# Mutating a nanobody against a Stappiaceae FCD domain-containing protein

The target is an FCD domain-containing protein from Stappiaceae, possibly just one domain of it: MAGHVLAGLSDEERHALYLRLIQRLLPGLHGELEHRPLNGELLIRHQVLLQRAHDAERRRGIAGHWTFDANRLIGLAQAVEIAGKLASRL

The starting binder is a nanobody of 122 residues: QVQLVESGGGVVQAGGSLRLSCAASGSILNIDIMAWYRQAPGNVRRLVAAIRVDTGRINYEDSVRGRFTISRDNAENTVSLQMNSLKPEDTAIYYCNVDGVDLDEEEAVDSWGQGTQVTVSS

Predicted complex (target, then binder):
């Protein structure tokens, strides 16, 4: 699963993967990085917003909503995990 | 707060066309899904068409496939529903819905418009 892949990545690779994920999943957050470095305060904000998006998609899946996107759910879970790992190293 | 402003409803003869529009404003949003629902008298609200913003994937209720077209304008956070070949069975209140995340409030969004009446006379 996503956790196994992340365990094999360097900090640099983890950071790069994170940026690619948020650019796809929550582009507004990626846009903020054009003017601010990704620091602990911003990572806390990212975790909150990524978790909100994850929970909304999870609810669509539980409800059997035909717009449910399993790939998006997986990506959001991965992004939440990476954000936590990045925050722990700051 | 997110506000949805709907327009384009009205009365039309069977076979006619209408275009509904809905614009989201009031907050910086990361929208996941923009959708149109409808509710006929005595019935539950049902999904008509939806577009997933990140992939562009579109889904339609079977009864409208080929007659209705959902589209969006990224620059204005606007979703539209082009309704062609309208039938009396399409008579309903149509609701715009956006589902996503409010980046300013840091909360999930599941917001609805006020509804716009579409009436198709035979």
């Amino acid at each position: 699963m996503a956790g196994h892949v992340l365990a094999g990545l360097s900090d640099e690779e983890r950071h790069a993967l994170y940026l690619r994920l948020i650019q796809r999943l929550l582009p507004g957050l990626h846009g903020e990085l054009e003017h601010r470095p990704l620091n602990g305060e911003l990572l806390i904000r990212h975790q909150v917003l990524l978790q909100r998006a994850h929970d909304a998609e999870r609810r669509r899946g539980i409800a059997g909503h035909w717009t449910f996107d399993a790939n998006r759910l997986i990506g959001l879970a991965q992004a939440v995990e990476i954000a936590g790992k990045l925050a722990s190293r700051l | 707060q997110v506000q949805l402003v709907e327009s384009g409803g009205g009365v039309v003869q069977a076979g006619g066309s209408l275009r509904l529009s809905c614009a989201a404003s009031g907050s910086i949003l990361n929208i996941d899904i923009m959708a149109w629902y409808r509710q006929a008298p005595g019935n539950v609200r049902r999904l008509v068409a939806a577009i997933r913003v990140d992939t562009g994937r579109i889904n339609y209720e079977d009864s409208v496939r080929g007659r209705f077209t959902i589209s969006r304008d990224n620059a204005e956070n606007t979703v539209s529903l082009q309704m062609n070949s309208l039938k009396p069975e399409d008579t309903a209140i149509y609701y715009c819905n956006v589902d996503g995340v409010d980046l300013d409030e840091e909360e999930a969004v599941d917001s609805w418009g006020q509804g716009t009446q579409v009436t198709v006379s035979s």

The site is largely helical and rich in arginine. Target R45, R60 and R72 pair with acidic binder side chains, while target L49 and A53 offer a nonpolar surface to the binder's CDR3 loop. Target loops present L26 to CDR1 and W66 to CDR2.

Every structure and binding outcome here is computed, and none is measured. Numbering is sequential along each chain and follows no antibody scheme. All mutations are in the binder, and each variant is built on and compared with the incumbent, the best design so far.

## D99Y

Binder D99, in CDR3, forms a salt bridge with target R60. With tyrosine there, the prediction is a worse binder. The variant cannot be placed reliably on the target, which could reflect either the lost charge or the added bulk.

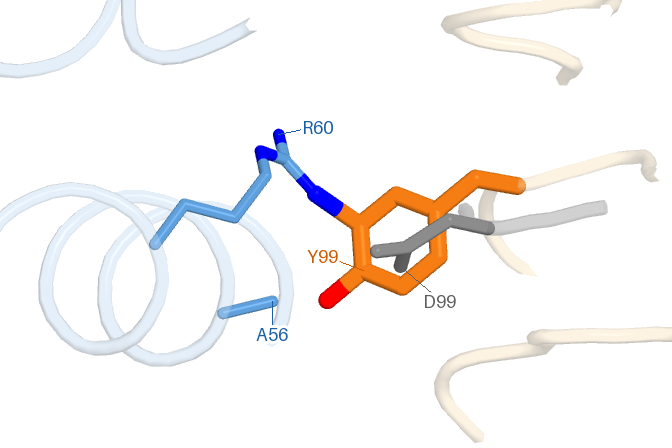
D99Y beside target A56 and R60, with the old side chain gray, the new one orange and target residues blue. In every panel, a dashed line is a polar contact in that particular model; the text goes by what most predictions agree on, which may be fewer bonds.

## D32N

Binder D32, in CDR1, bridges target R60 and R72 while lying near the like-charged target E57. With D32N introduced, predicted affinity falls. No dependable binding geometry emerges. Asparagine is nearly the size of aspartate, so charge is probably what matters between these arginines.

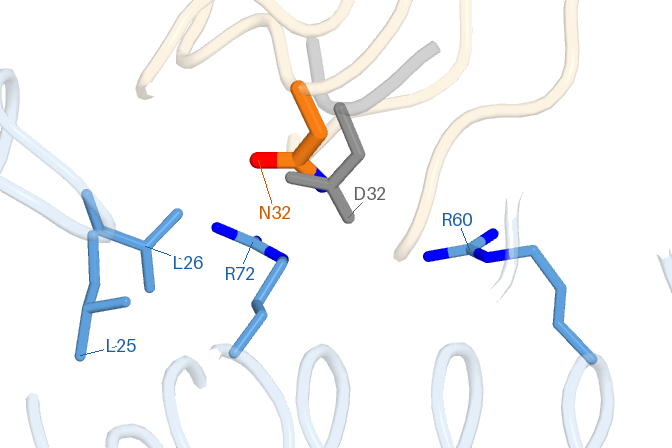
D32N with target L25, L26, R60 and R72.

## L103Y

Binder L103, in CDR3, rests against target G28 and L49, and its backbone hydrogen-bonds to target R45. What L103Y produces is weaker predicted binding. The new contacts are uncertain, but a long, flat ring may fit poorly where a branched leucine sits.

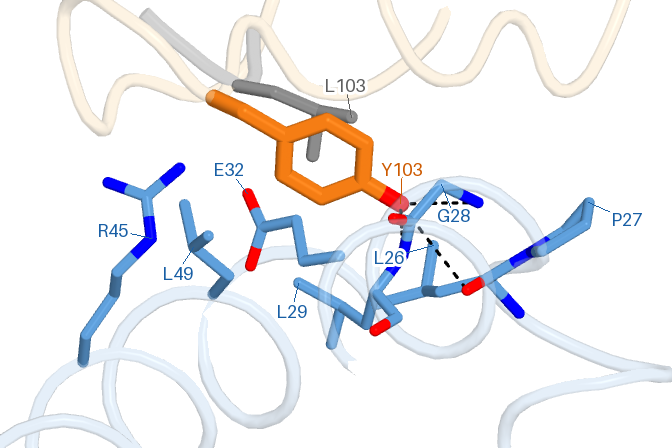
L103Y near target G28, L29, R45 and L49.

## R52G, L103S and A108G

Binder R52, in CDR2, pairs with target E57 and hydrogen-bonds to the target T67 backbone, despite nearby target R60 and R72. In CDR3, L103 meets target G28 and L49, and A108 grazes target R52 and R59. Together these mutations may render the binder less potent, by prediction, than the incumbent. The complex is poorly defined. Shortening all three side chains plausibly removes both polar and nonpolar contacts, though their shares cannot be separated.

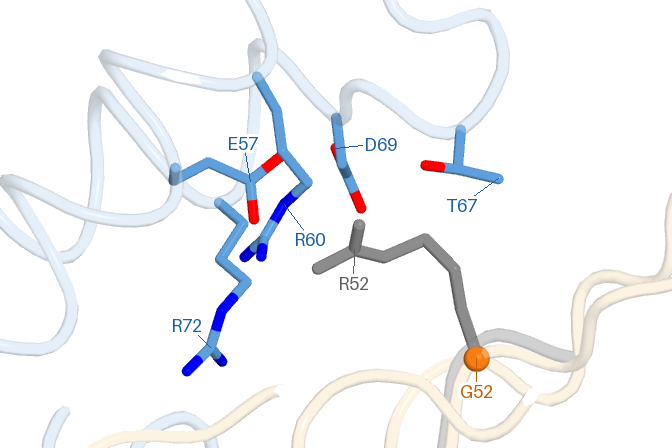
R52G, with the variant laid onto the earlier design's pose, near target E57, R60 and T67.

## N30W

Binder N30, in CDR1, lies against target L26. The N30W variant is expected to be less able to bind. Its position on the target is unsettled. Although leucine is a natural partner for a hydrophobic group, there may be too little room for an indole.

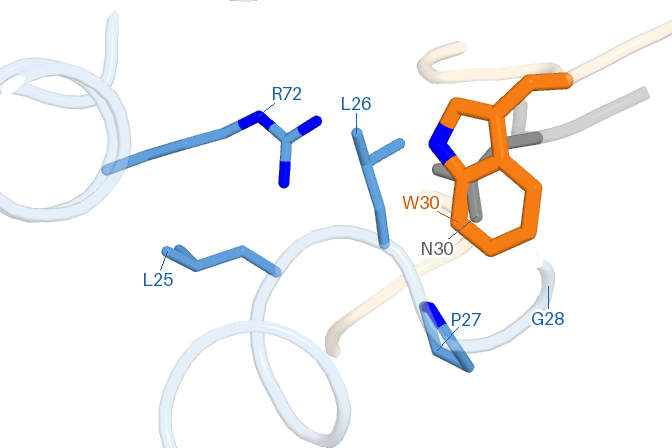
N30W beside target L26, P27 and G28.

## D99G

This mutation removes the binder side chain that pairs with target R60. In the model, D99G behaves as a binder roughly equivalent to the incumbent, and it is not retained. Glycine scarcely reaches target R60 and binder I33 stops packing there, while binder D32 gains packing against target R72. The salt bridge thus looks dispensable, and bulk becomes the likelier explanation for D99Y.

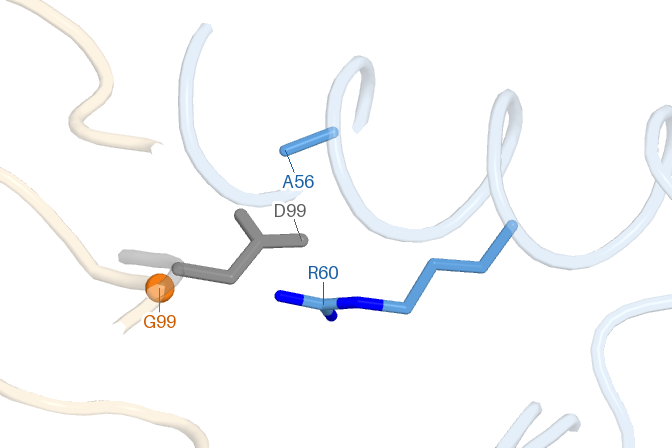
D99G with target A56 and R60.

## R52E, N59T and L103F

Binder R52 engages target E57 and T67, binder N59 in CDR2 leans on target W66, and binder L103 meets target G28 and L49. The prediction for this combination is a worse binder. No trustworthy arrangement is found. Glutamate might repel target E57, and phenylalanine might crowd its neighbors, but no mutation is isolated.

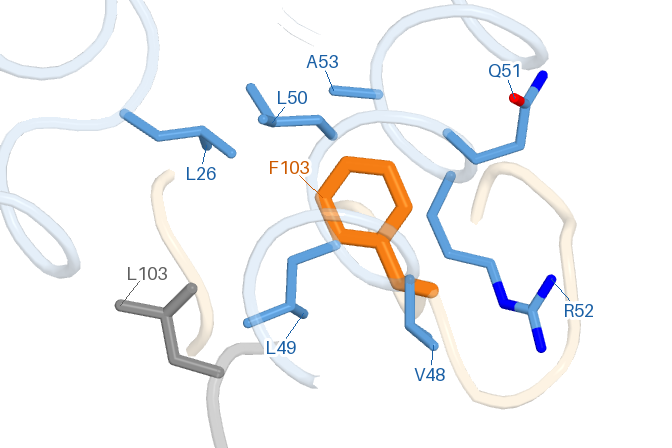
L103F, with the variant laid onto the earlier design's pose, near target L26, L49 and A53.

## N30D

Binder N30, in contact with target L26, exchanges its amide for a carboxylate. With N30D introduced, predicted affinity rises sharply, and the variant becomes the incumbent.

Binder D30 packs against target L26, P27 and G28 and hydrogen-bonds to the backbone of target G28 and L29. Binder L103 also gains contact with target L29. A target helix begins at P27, and the first turn of a helix has unpaired backbone NH groups and a partial positive charge. A compact anion probably caps this turn in a way that neutral asparagine and bulky tryptophan cannot match.

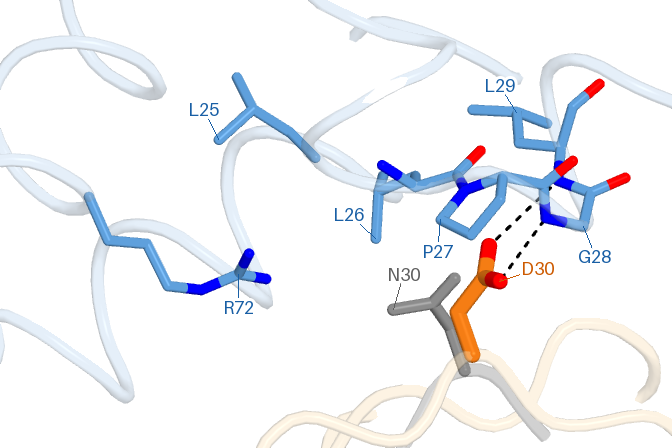
N30D with target L26, P27, G28 and L29.

## E106W

Binder E106, in CDR3, forms a salt bridge with target R45, lies along target L49 and hydrogen-bonds through its backbone to target R52. What E106W produces is much weaker predicted binding. The variant has no well-defined placement. Tryptophan cannot supply the ion pair, and its size may disturb the loop.

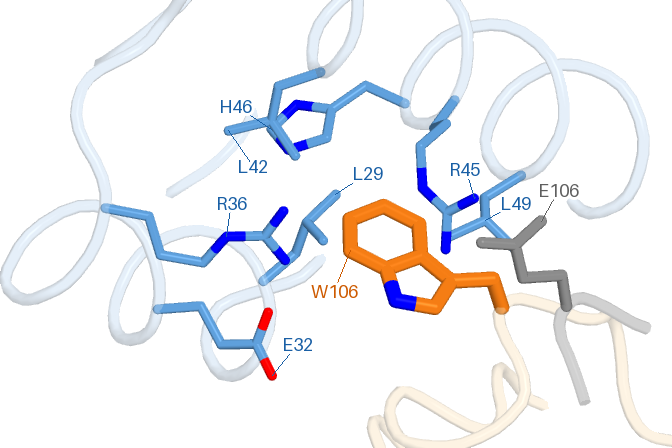
E106W near target L42, R45, H46 and L49.

## D32S, R52M and R57N

In the incumbent, binder D32 pairs with target R60 and R72, and binder R52 with target E57 and D69. Binder R52 and R57, both in CDR2, hydrogen-bond to the target backbone at T67 and W66, respectively. Modelling suggests that these mutations render the binder far less potent. The resulting contacts are unclear, but removing three charged groups probably dismantles a polar network.

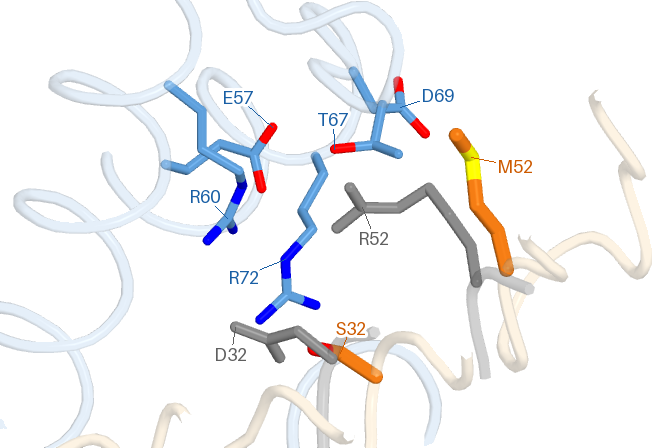
R52M and D32S with target E57, R60, D69 and R72.

## E106D

Binder E106, the partner of target R45, L49 and R52, keeps its charge and loses one methylene. The E106D variant is expected to be far less able to bind. Yet aspartate retains the salt bridge, the packing and the backbone hydrogen bond, and it also packs against target R45. Binder L103 does lose contact with target L49. The shorter reach may strain CDR3, but the contacts do not explain so large a loss.

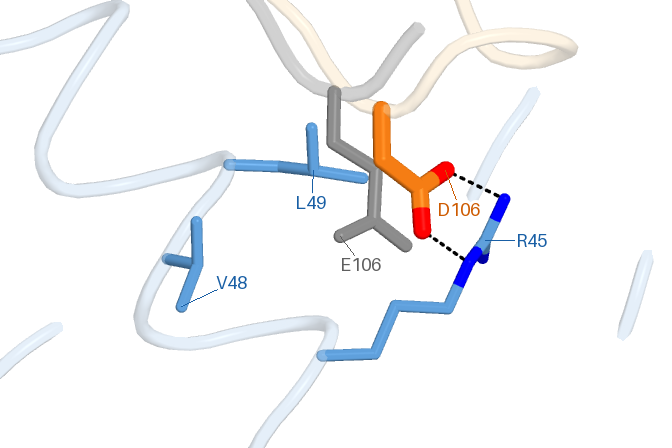
E106D beside target R45, V48 and L49.

## V101T

Binder V101, in CDR3, sits on target L49 and A53. Variant V101T behaves in the model as a compromised binder. Threonine only brushes target L26, L49 and A53. It resembles valine in shape, so the likely cause is a hydroxyl replacing a methyl against a nonpolar surface.

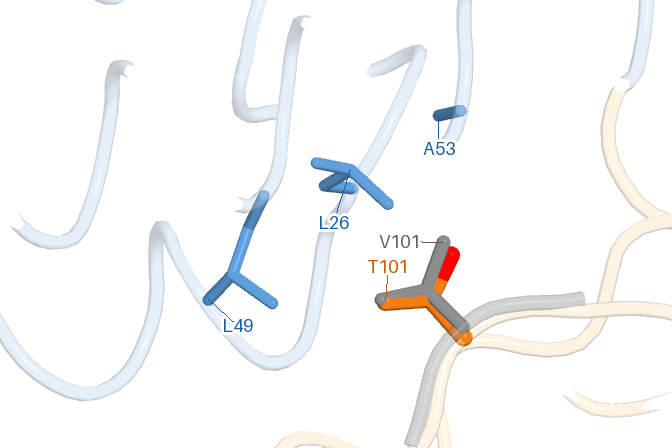
V101T with target L26, L49 and A53.

## E107Y

Binder E107, in CDR3, forms a salt bridge with target R52 in the incumbent. With tyrosine there, the prediction is a much worse binder. The model settles on no reliable complex. Lost charge complementarity is one plausible cause, and the ring's bulk is another.

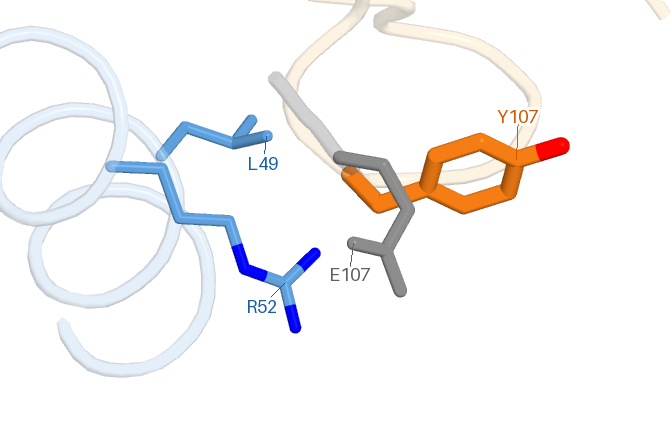
E107Y beside target L49 and R52.

## D54E

Binder D54, in CDR2, pairs with target R72 close to the like-charged target D69. With D54E introduced, predicted affinity rises, and the mutation joins N30D in the incumbent. Glutamate remains near target D69 and keeps the bridge to target R72, while adding packing and a salt bridge with target R24. The extra methylene probably lets one carboxylate reach both arginines.

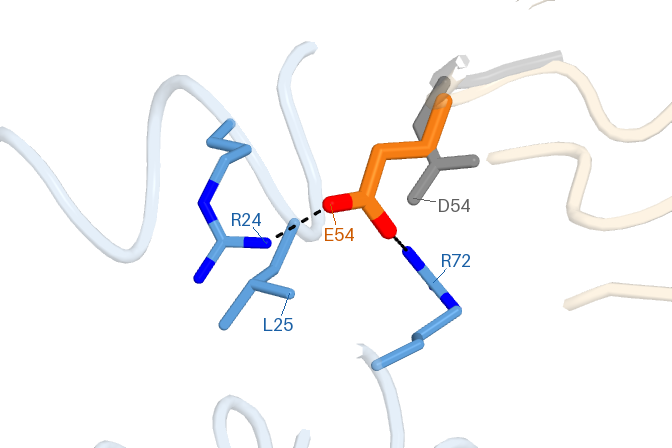
D54E with target R24, L25 and R72.

## D30S, I33G and D99W

Binder D30 holds the start of the target helix at G28 and L29, binder I33 in CDR1 rests on target R60 and T67, and binder D99 pairs with target R60. What these mutations produce is far weaker predicted binding. The binding mode is uncertain. A weakened helix cap, lost packing and crowding at binder position 99 could each contribute.

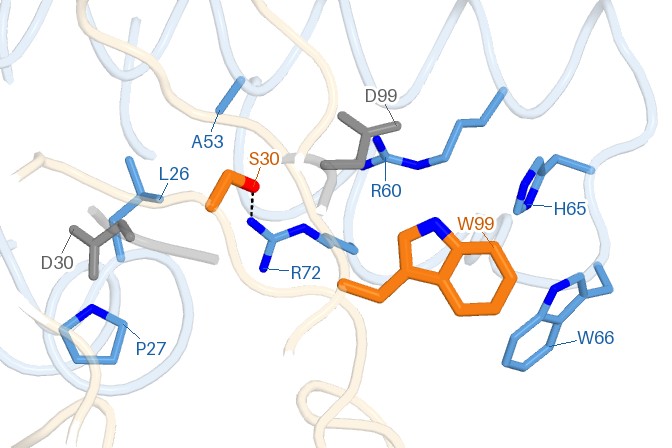
D30S and D99W near target L26, P27, A53 and R60.

## R52K

Binder R52 engages the side chain of target E57 and the backbone of target T67. R52K is predicted to leave the binder about as potent as the incumbent, which stays in place. Lysine keeps both interactions, while binder D32 gains packing against target R72 and binder A50 against target W66. Either cation apparently serves here.

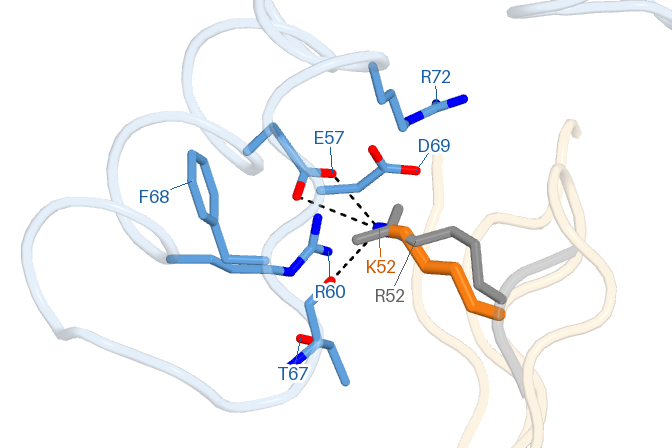
R52K with target E57, R60, T67 and R72.

## R52K, V101I and A108N

Binder R52 meets target E57 and T67, binder V101 sits on target L49 and A53, and binder A108 lies at the fringe of target R52 and R59. This variant is expected to be better able to bind, and all three mutations pass into the incumbent.

Binder K52 preserves the arginine's polar contacts and packs against target T67. Binder I101 rests on target R52 and A53, and binder N108 hydrogen-bonds to the target R52 backbone. Elsewhere, binder A50 and E54 gain packing against target W66 and R72, respectively, and binder R57 bonds to the target W66 backbone. Binder L103 loses contact with target L49.

Since R52K alone is about neutral, the gain plausibly involves the larger nonpolar side chain or the new hydrogen bond, but neither is tested alone.

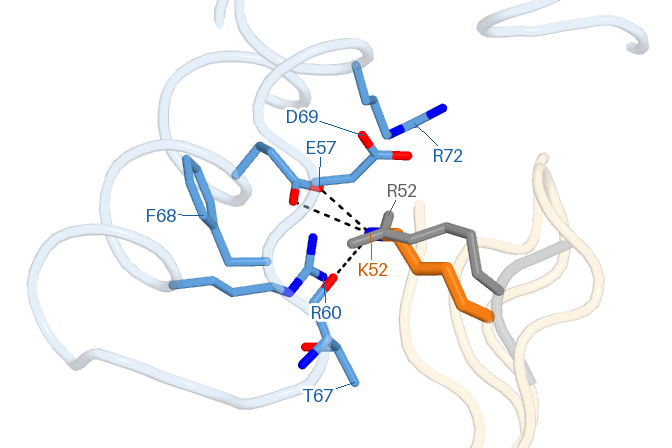
R52K in the combined variant, near target E57, T67 and D69.

## K52Y, R57Y and E106W

Binder K52 engages target E57 and T67, binder R57 bonds to the target W66 backbone, and binder E106 pairs with target R45. The variant behaves in the model as a severely compromised binder. Its orientation cannot be assigned with confidence. E106W, very damaging in an earlier design, may suffice to explain this, so the effect of the tyrosines is unknown.

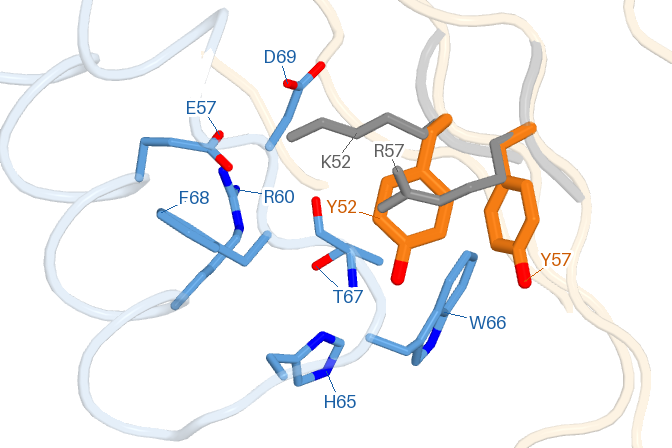
K52Y and R57Y, with the variant laid onto the earlier design's pose, near target E57, W66 and T67.

## I28D

Binder I28, in CDR1, has no persistent contact with the target. The prediction for I28D is a roughly neutral change, and the incumbent stands. Aspartate finds no regular partner either, which suggests that added negative charge does little unless it is well placed.

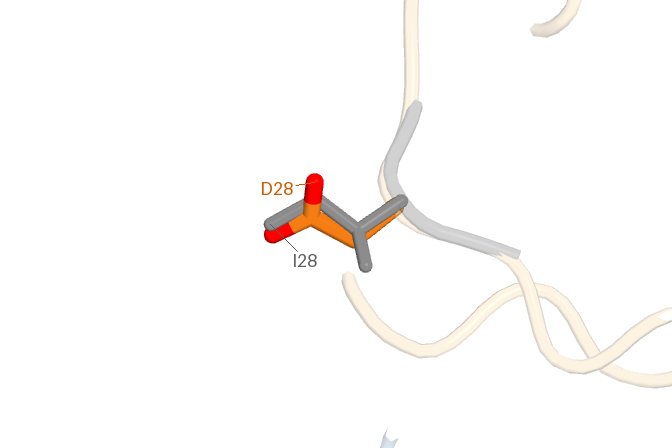
I28D, with no target residue close enough to be drawn.

## The resulting design and the target's preferences

The best design carries N30D, R52K, D54E, V101I and A108N. It is predicted to bind far better than the starting nanobody, and its interface is modelled with confidence.

Its sequence is: QVQLVESGGGVVQAGGSLRLSCAASGSILDIDIMAWYRQAPGNVRRLVAAIKVETGRINYEDSVRGRFTISRDNAENTVSLQMNSLKPEDTAIYYCNVDGIDLDEEENVDSWGQGTQVTVSS

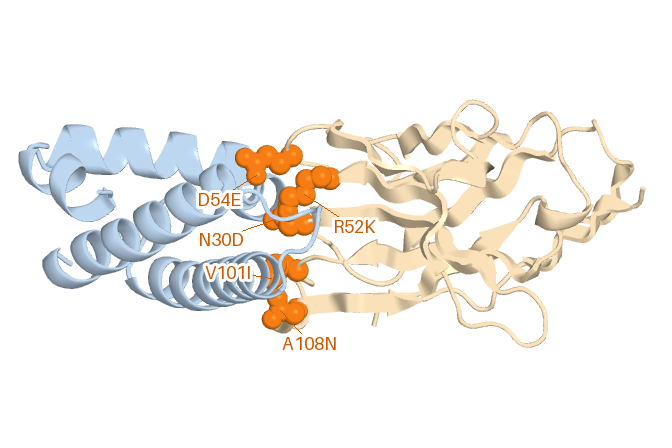
The whole final complex, with the target pale blue, the binder pale orange and the side chains that differ from the start as orange spheres.

The predictions favor well-placed acids of suitable length. The clearest gain comes from aspartate at binder position 30, facing the start of a target helix. Binder D32 suits target R60 and R72. The longer glutamate is preferred at binder position 54, between target R24 and R72, and at 106, opposite target R45. Binder E107 also appears worth keeping, although its salt bridge is not among the final contacts.

Around these acids, the models favor lysine or arginine at binder position 52 for target E57 and T67, and aliphatic side chains at binder positions 101 and 103. Isoleucine at 101 and asparagine at 108 are supported only as part of a combination. Binder I33, A50, R57 and N59 complete the interface around target W66 and T67, though their individual importance is untested.

The predictions argue against aromatic replacements at binder positions 30, 99, 103, 106 and 107, and against neutralizing 32, shortening 106 or placing a hydroxyl at 101. Binder position 99 can give up its salt bridge, apparently provided that the replacement is small.